Q: A loop phenylalanine, the second of an adjacent pair, stands out on the target, Protein STRICTOSIDINE SYNTHASE-LIKE 2 (SSL2) from Arabidopsis thaliana.

The target sequence is: EGPKHGGESMLTVQIPDFRLIPTTGALGPESFVFDFFGDGPYTGLSDGRIVKWLANESRWIDFAVTTSAREGCEGPHEHQRTEHVCGRPLGLAFDKSTGDLYIADAYMGLLKVGPTGGVATQVLPRELNEALRFTNSLDINPRTGVVYFTDSSSVYQRRNYIGAMMSGDKTGRLMKYDNTKQVTTLLSNLAFVNGVALSQNGDYLLVVETAMCRILRYWLNETSVKSQSHDNYEIFAEGLPGFPDNIKRSPRGGFWVGLNTKHSKLTKFAMSNAWLGRAALGLPVDWMKVHSVWARYNGNGMAVRLSEDSGVILEVFEGKNENKWISISEVEEKDGTLWVGSVNTPFAGMYKI

The starting binder is a nanobody (VHH): QVQLVETGGGLVQPGGSLRLSCTASGFTFDDYAMNWVRQAPGKGLEWLSGISGNSGSISYADSVKGRFTISRDNAKNTLYLQMNSLQPDDTAVYFCAKDSTYDFWSGYLDYWGQGTQVTVSS

This is the structural model for those sequences.
């Protein structure tokens, strides 16, 4: 059951300096970004807000929203039922040359907002933006401003993500957007494509396929891609110990990958046999609710840092007992601090290493 | 310990030019990217330009591209910003800032100078 590759020692964390930082009024700080001044992090929440951490005041402030229609979005209610109206910002990245924050909102598509915040606006023309059914993650090349982003499924929206996991769906896409205002599909036929991260030198992307428990490397070097084939990628890591979500470059080298939960050989077998999932989806059962109950009792989130050269596990983050994460979506490392996110918790984690 | 001192600000007419300097001490200058940032009255910080430790990579914010030129002289531990075609909207305090890394696109700004005032007015 251990990792597929030799790793460094697992960080068995007795965490005296671990803080849980509440995201009052909403859930799911599932990804983080810092601006180029070192301020933040910024994170998207279950009610469509993007909030900014003020370290010197130890509090969040509202920074942006992904839709102007805010009635019924904030406050105590089941936010999953309102995400498609209020927005659900999942991926965040800054464009250094303009200071704009780009946002992958699961329902509202690819958006941006200026450095002073406010209501985010669509980046793509309406028809192209409306074709995005489950916008999940993005990264931006700081030198060129090219935006790389993922659409997890053209069939299943986030509110039905269990379908994307169980059905054998392979409609996910990796795309780019540049100053020509063109959207180019770089990879298609991906199984629940999720996080995307640009390499340090900008010569490749790492792309997460959650449903396949693997990470692909897509080469951006145009001179090496002369074939009519679209096979400009390779498997970077596979056989991960859990279902990968977001991926972020570590300043110490390599990439952090959030693993929503560990899986077993049974779950791997089930996911490899899509007919079982499709058959189960045909039953009159609320599988989203079943999964949420299952996850509460069986969830065991973790994160791994992978070598950029080989994809081997170098480091493991995992809590134990009362510090156990049900699910981890992302680890953002900055200045010796790990910011830990989850799709459903009412808090972010801050762990100093 | 780390010290950054900006000079060269002042009053200039629209269309004019200024050259800002930033003298650095307290760290190995060549090892770090350097940046210029400004803050107009009542506004937030605006990143303008960055330059890697060996000047091999340079980038500009869209608002100043073509008008401003960043450079550095590592022998003198000095960062420069040549500002041409200045307009009233360029009125701001201009800060020199050390990057935490060698390349300015992957780090954050960890040390700042006190700033130098540039006023563009007729």
């Amino acid at each position: 059951e251990g990792p597929k590759h030799g790793g460094e020692s697992m960080l068995t964390v007795q965490i005296p300096d671990f803080r849980l930082i509440p995201t009052t009024g909403a859930l799911g700080p599932e990804s983080f970004v810092f601006d180029f001044f070192g301020d933040g992090p910024y994170t998207g929440l279950s009610d469509g807000r993007i909030v900014k951490w003020l370290a010197n005041e130890s509090r969040w402030i509202d920074f942006a929203v992904t839709t102007s229609a805010r009635e019924g979005c904030e406050g105590p209610h089941e936010h999953q039922r309102t995400e498609h109206v209020c927005g659900r910002p999942l991926g965040l990245a800054f464009d250094k040359s303009t200071g704009d924050l780009y946002i992958a909102d699961a329902y509202m598509g690819l958006l941006k907002v200026g450095p002073t915040g406010g209501v985010a606006t669509q980046v793509l023309p309406r028809e192209l933006n409306e074709a995005l059914r489950f916008t999940n993650s993005l990264d931006i090349n700081p030198r060129t401003g090219v935006v790389y982003f993922t659409d997890s499924s053209s069939v299943y929206q986030r509110r039905n993500y269990i379908g994307a996991m169980m059905s054998g769906d392979k409609t996910g896409r990796l795309m780019k957007y540049d100053n020509t205002k063109q959207v180019t599909t770089l990879l298609s036929n991906l199984a629940f494509v999720n996080g995307v991260a640009l390499s340090q030198n900008g010569d490749y992307l790492l792309v997460v396929e959650t449903a396949m428990c693997r990470i692909l490397r897509y080469w951006l070097n145009e001179t090496s891609v002369k074939s009519q084939s679209h096979d400009n990628y390779e498997i970077f890591a596979e056989g991960l110990p859990g279902f990968p979500d977001n991926i972020k470059r570590s300043p110490r080298g390599g990439f952090w990958v959030g693993l929503n939960t560990k899986h077993s050989k049974l779950t791997k077998f089930a996911m490899s046999n899509a007919w079982l999932g499709r058959a189960a989806l045909g039953l009159p059962v609320d599988w989203m609710k079943v999964h949420s109950v299952w996850a509460r009792y069986n969830g065991n989130g973790m994160a791994v840092r992978l070598s950029e050269d080989s994809g081997v596990i170098l480091e493991v983050f995992e809590g134990k007992n009362e510090n156990k994460w049900i699910s981890i979506s992302e680890v953002e490392e900055k200045d010796g601090t790990l910011w830990v996110g989850s799709v459903n918790t009412p808090f972010a984690g801050m762990y100093k290493i | 310990q780390v010290q950054l001192v900006e000079t060269g600000g002042g009053l200039v007419q629209p269309g004019g030019s200024l050259r800002l300097s930033c003298t650095a001490s307290g760290f190995t200058f060549d090892d770090y990217a350097m940046n210029w940032v400004r803050q107009a009255p009542g506004k937030g910080l605006e990143w303008l330009s960055g330059i890697s430790g060996n000047s091999g990579s340079i980038s500009y914010a869209d608002s100043v591209k073509g008008r401003f030129t960043i450079s550095r002289d590592n022998a003198k531990n000095t960062l420069y910003l040549q500002m041409n075609s200045l307009q009233p909207d360029d009125t701001a305090v201009y800060f020199c800032a050390k990057d935490s890394t060698y390349d300015f696109w992957s780090g954050y700004l960890d040390y700042w100078g006190q700033g130098t005032q540039v006023t563009v007015s007729s």

What is known about how they meet?

A: The starting nanobody has no reliable placement on SSL2. All structures and binding outcomes here are computed, and none has been checked by experiment. Residues are numbered sequentially along each chain, without an antibody numbering scheme. Each mutant is compared with the parent sequence, the best binder so far.

Q: What do G50A in the binder's CDR2 loop and T101Y in its CDR3 loop do?

A: The mutant scores as poorly as the parent sequence, which is retained. Adding a methyl group and an aromatic ring leaves the placement uncertain.

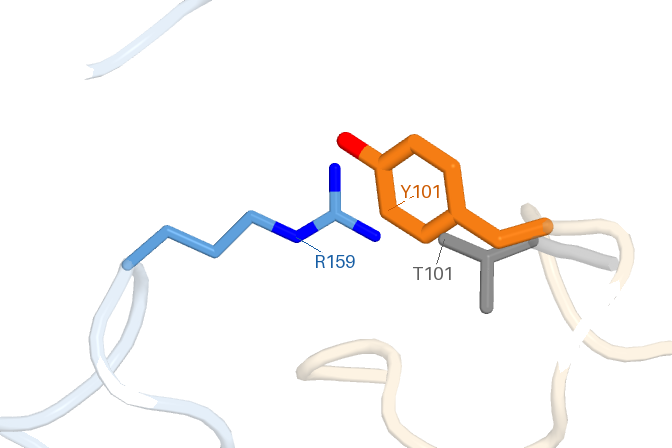
T101Y near target R159, with the old binder overlaid on the new pose, the old side chain gray, the new one orange and the target blue. Here and below, any dashes link polar atoms that lie close in one sampled model; the text follows the consensus of the predictions, so the two can differ.

Q: What about D99E with T101Y, both in CDR3?

A: The pair is predicted to be neutral and is dropped. Glutamate carries the same charge one carbon farther out, but no dependable interface emerges.

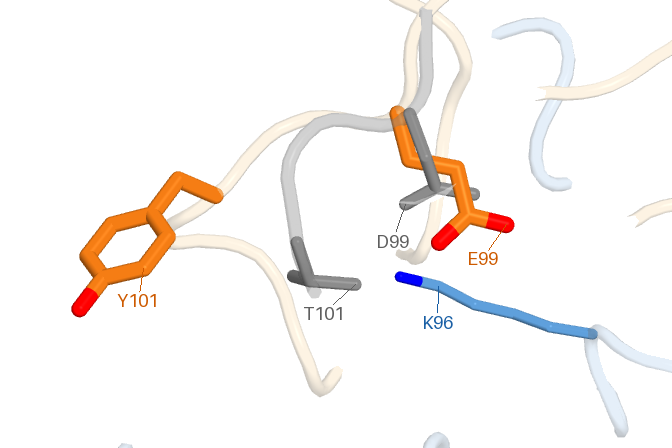
D99E and T101Y near target K96, with the old binder overlaid.

Q: And D99G with T101Y?

A: This too scores level with the parent sequence, which stays. Removing the acidic side chain allows more backbone freedom, yet gives no trustworthy contacts to interpret.

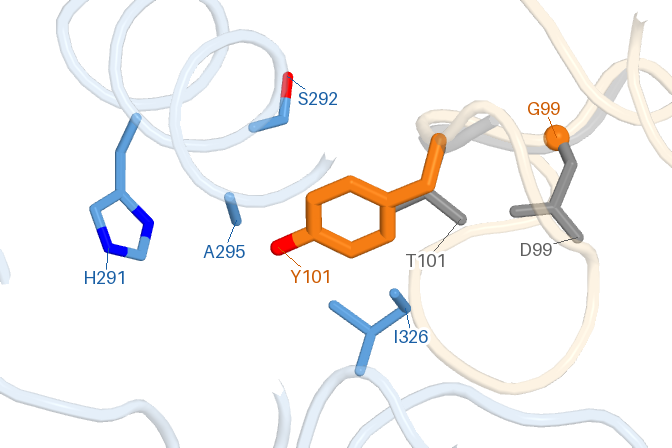
D99G and T101Y with target H291, S292, A295 and I326, the old binder overlaid.

Q: How does G107S in CDR3 fare?

A: It is predicted to bind no better and is set aside. Serine adds a hydroxyl and restricts the backbone, but the nanobody's position remains unresolved.

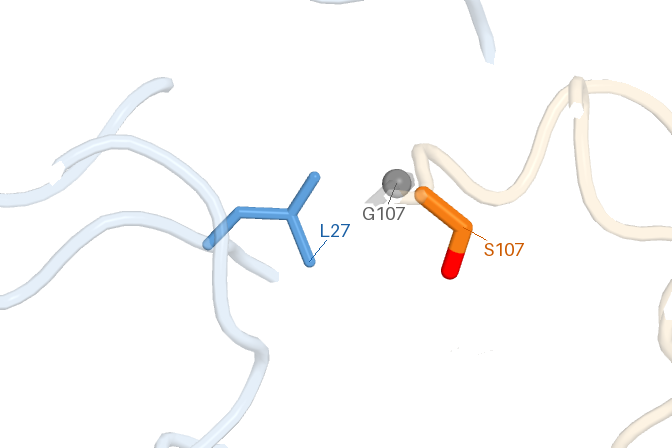
G107S near target L27, with the old binder overlaid.

Q: What does T101Y do alone?

A: It makes no predicted difference, so T101 stays. Exchanging this small polar side chain for a large aromatic one does not establish a binding site.

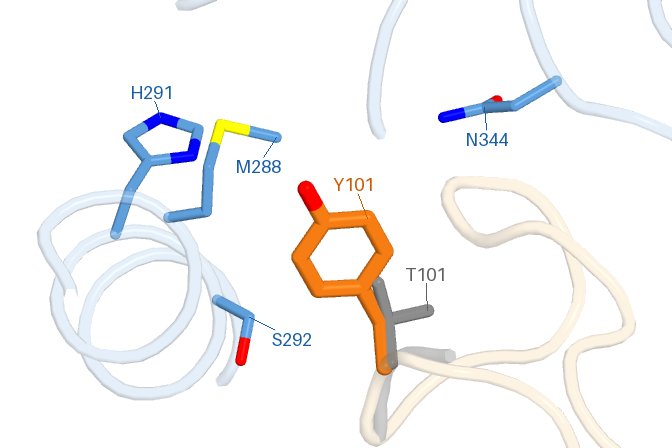
T101Y with target M288, H291, S292 and N344, the old binder overlaid.

Q: What about L109M in CDR3?

A: It is predicted to be highly advantageous, and the mutant becomes the parent sequence. The nanobody now has a defined position, with its M109 lying against target F36 and F37 and forming a hydrogen bond to F36, backbone to backbone. Leucine and methionine are both hydrophobic, but methionine is unbranched and flexible, with a polarizable sulfur that suits aromatic rings. It may fit the two phenylalanines in a way that lets the backbones meet.

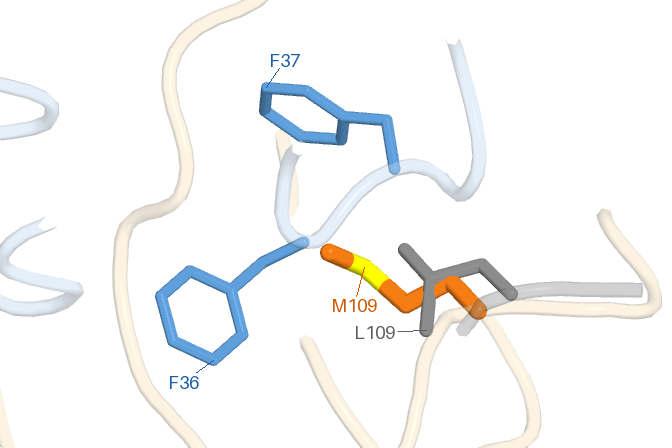
L109M with target F36 and F37.

Q: What happens with G53S in CDR2, together with T101Y and M109L?

A: The mutant scores far below the parent sequence and is discarded. Binder G53 and T101 have no consistent target contacts to lose, whereas M109 holds the phenylalanine pair. The placement becomes uncertain again, and the return to leucine is the likeliest cause, though it is not isolated here.

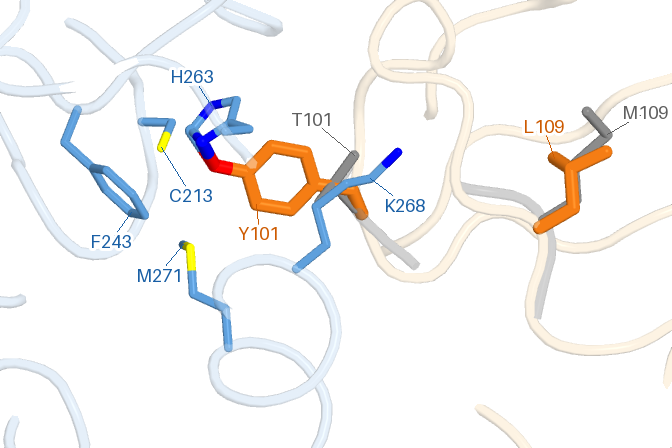
T101Y and M109L with target C213, F243, H263, K268 and M271, the old binder overlaid.

Q: And T101Y, S106T and M109L?

A: This combination is predicted to bind far worse and is not kept. Binder S106 only grazes target R249 in the parent sequence, so the loss of a reliable interface more plausibly reflects giving up methionine. The effect of threonine cannot be separated out.

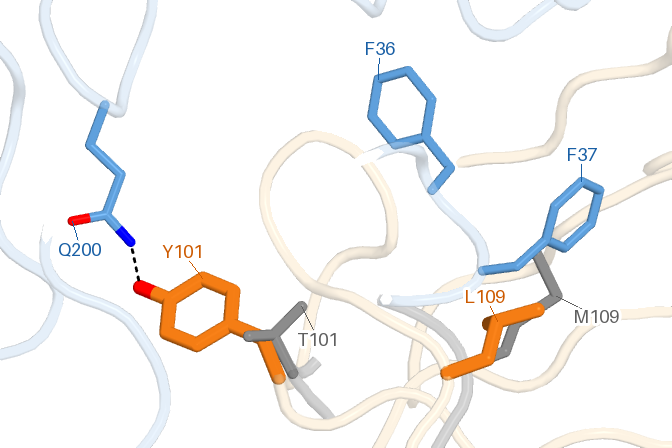
M109L and T101Y with target F36, F37 and Q200.

Q: How about N35S in CDR1, with T101Y and M109L?

A: The set is predicted to be severely damaging, so the parent sequence stands. Binder N35 makes only glancing contact with target K96 beforehand, and afterwards no contact can be trusted. Leucine at binder position 109 is again the shared suspect.

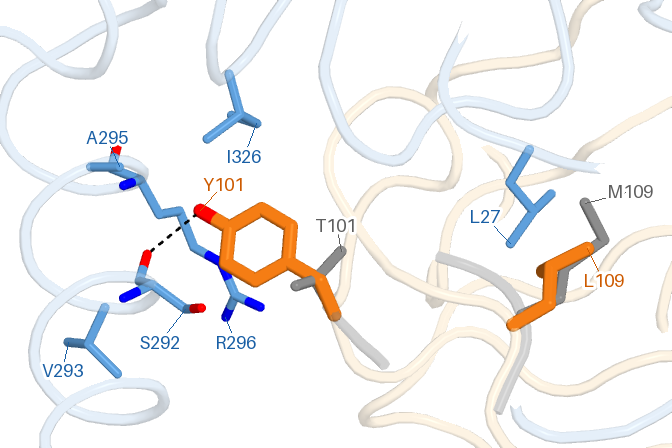
T101Y and M109L with target L27, S292, V293, A295, R296 and I326, the old binder overlaid.

Q: What do F104E and W105V in CDR3 do?

A: They score far below the parent sequence and are dropped. Beforehand, binder F104 has a backbone hydrogen bond to target K96, and binder W105 rests against target P142 and R143. The mutant has no settled position despite retaining M109. Valine probably cannot replace the broad face that tryptophan offers proline and arginine, although trading phenylalanine for a charged glutamate may also contribute.

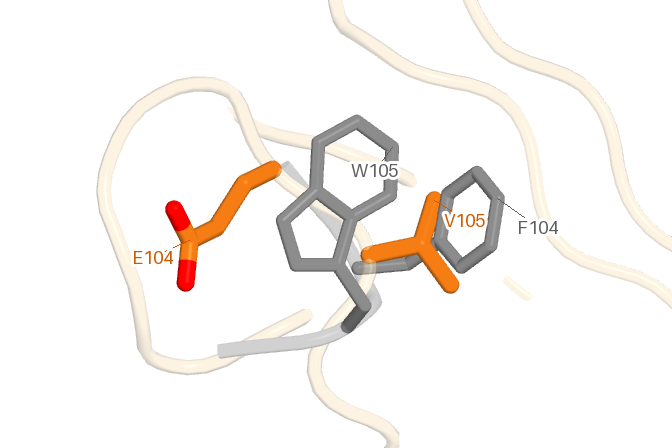
F104E and W105V, with the old binder overlaid and no target residue within drawing range.

Q: What about T101Y, W105Y and M109L?

A: Predicted binding is much worse, and the parent sequence is unchanged. Tyrosine keeps an aromatic ring where binder W105 meets target P142 and R143, yet no credible interface remains. Because methionine is also removed, this does not show whether tyrosine could serve at 105.

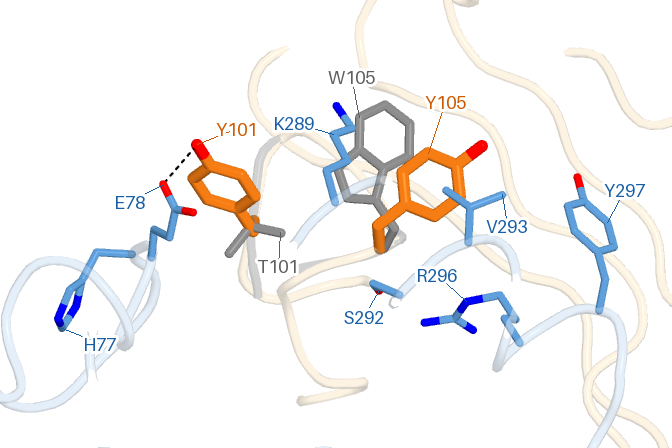
W105Y and T101Y with target H77, E78, K289, S292, V293, R296 and Y297, the old binder overlaid.

Q: How do L45R in the framework and G50E in CDR2 fare?

A: The pair is predicted to be advantageous, and both enter the parent sequence. Binder R45 preserves leucine's contact with target F37 and adds a salt bridge to target D39. Arginine suits this spot because it combines a hydrocarbon stem with a positive tip. Binder E50 forms a salt bridge to target K96, where glycine has no lasting contact. The hydrogen bond from binder F104 to that lysine disappears. The new charge pairs presumably outweigh this loss, but neither mutation can be credited alone.

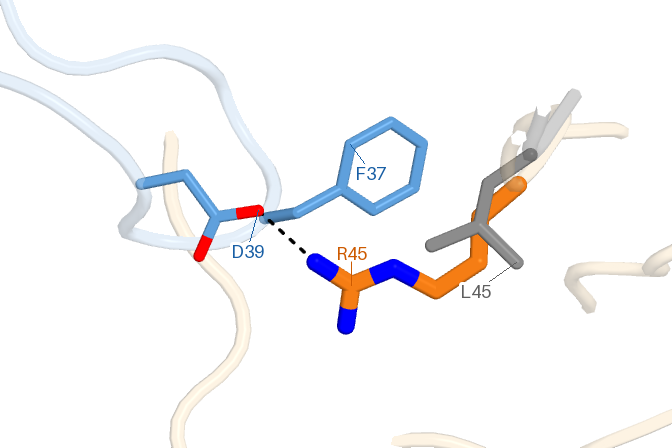
L45R with target F37 and D39.

Q: And Q87R in the framework, with F104T and S106W in CDR3?

A: This mutant scores far above the parent sequence and replaces it. Where serine only brushes target R249, binder W106 lies against P142, L198, Q200 and R249 and forms a hydrogen bond to the backbone of Q200. Tryptophan offers both a wide packing surface and a ring NH that can donate such a bond.

Meanwhile, F104T exchanges packing against target R143 and N201 for a faint contact with R143, and binder N35 loses a hydrogen bond to target K96. Binder position 87 has no regular target contact before or after. W106 is therefore the likeliest source of the gain, although the three mutations are only seen together.

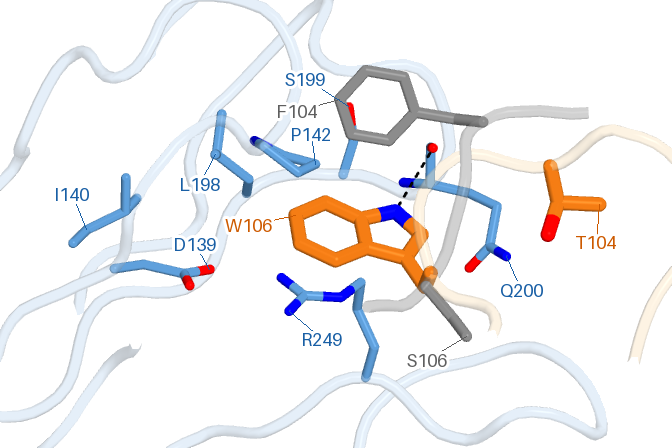
S106W and F104T with target D139, I140, P142, L198, S199, Q200 and R249.

Q: What does M109V do?

A: It is predicted to bind worse, so methionine stays. Binder V109 keeps the backbone hydrogen bond with target F36 and still touches F37, but loses the packing against F36. Valine seems too short to cover both rings. Since the larger leucine also fares poorly in earlier mutants, shape probably matters along with reach.

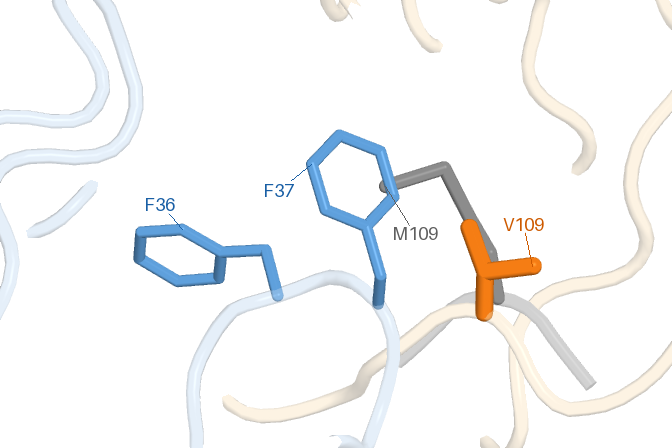
M109V with target F36 and F37.

Q: What about S57D and S59T in CDR2, with T101Y?

A: The mutant scores below the parent sequence and is not adopted. Binder D57 turns a marginal contact with target R143 into packing and a salt bridge. Binder T59 newly meets that arginine, binder Y101 reaches target P251, and binder T104 gains a hydrogen bond to target Q200. These added contacts do not explain the decline.

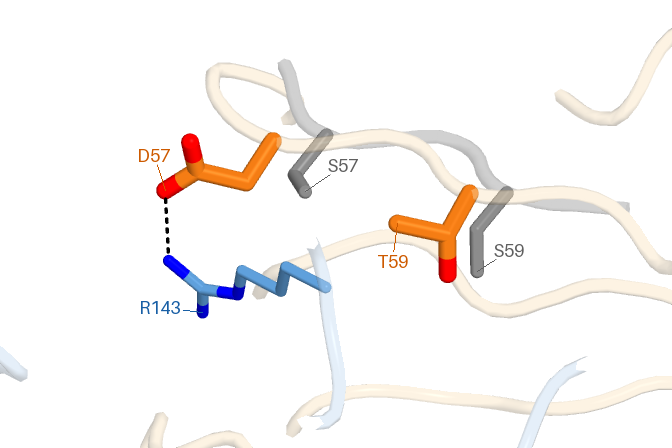
S57D and S59T with target R143.

Q: Which design is best overall?

A: The one carrying L45R, G50E, Q87R, F104T, S106W and L109M. It is predicted to bind far better than the starting nanobody, with a confidently modeled interface.

Its sequence is: QVQLVETGGGLVQPGGSLRLSCTASGFTFDDYAMNWVRQAPGKGREWLSEISGNSGSISYADSVKGRFTISRDNAKNTLYLQMNSLRPDDTAVYFCAKDSTYDTWWGYMDYWGQGTQVTVSS

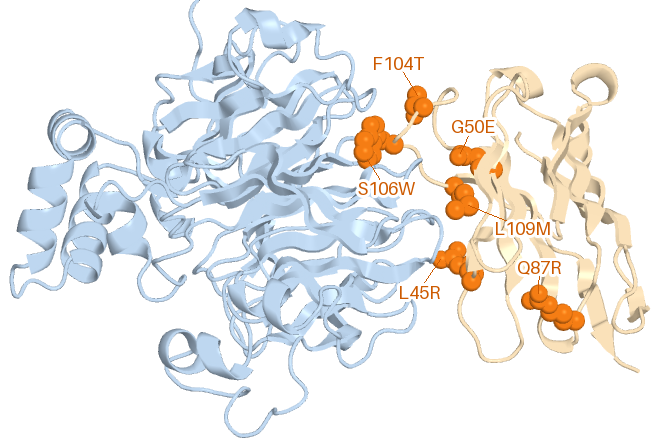
The whole final complex, with the target pale blue, the binder pale orange and side chains that differ from the start as orange spheres.

Q: What does this target want from a binder?

A: The predictions favor hydrophobic cover for target F36 and F37. A flexible methionine at binder position 109 reaches both and pairs with the loop's backbone. Binder Y108 also contacts both and forms a hydrogen bond to target D335, while framework V37, R45, W47 and W112 gather around target F37.

They also favor large aromatic side chains around target P142, with binder W105 extending toward target R143 and N201, and binder W106 toward target L198, Q200 and R249. Complementary charges complete the interface: positive at binder 45 for target D39, and negative at binder 50 for target K96.

The predictions argue against leucine or valine at binder 109, and against replacing binder F104 and W105 together with glutamate and valine. They give no support to T101Y, or to assuming that extra contacts around target R143 make a better design.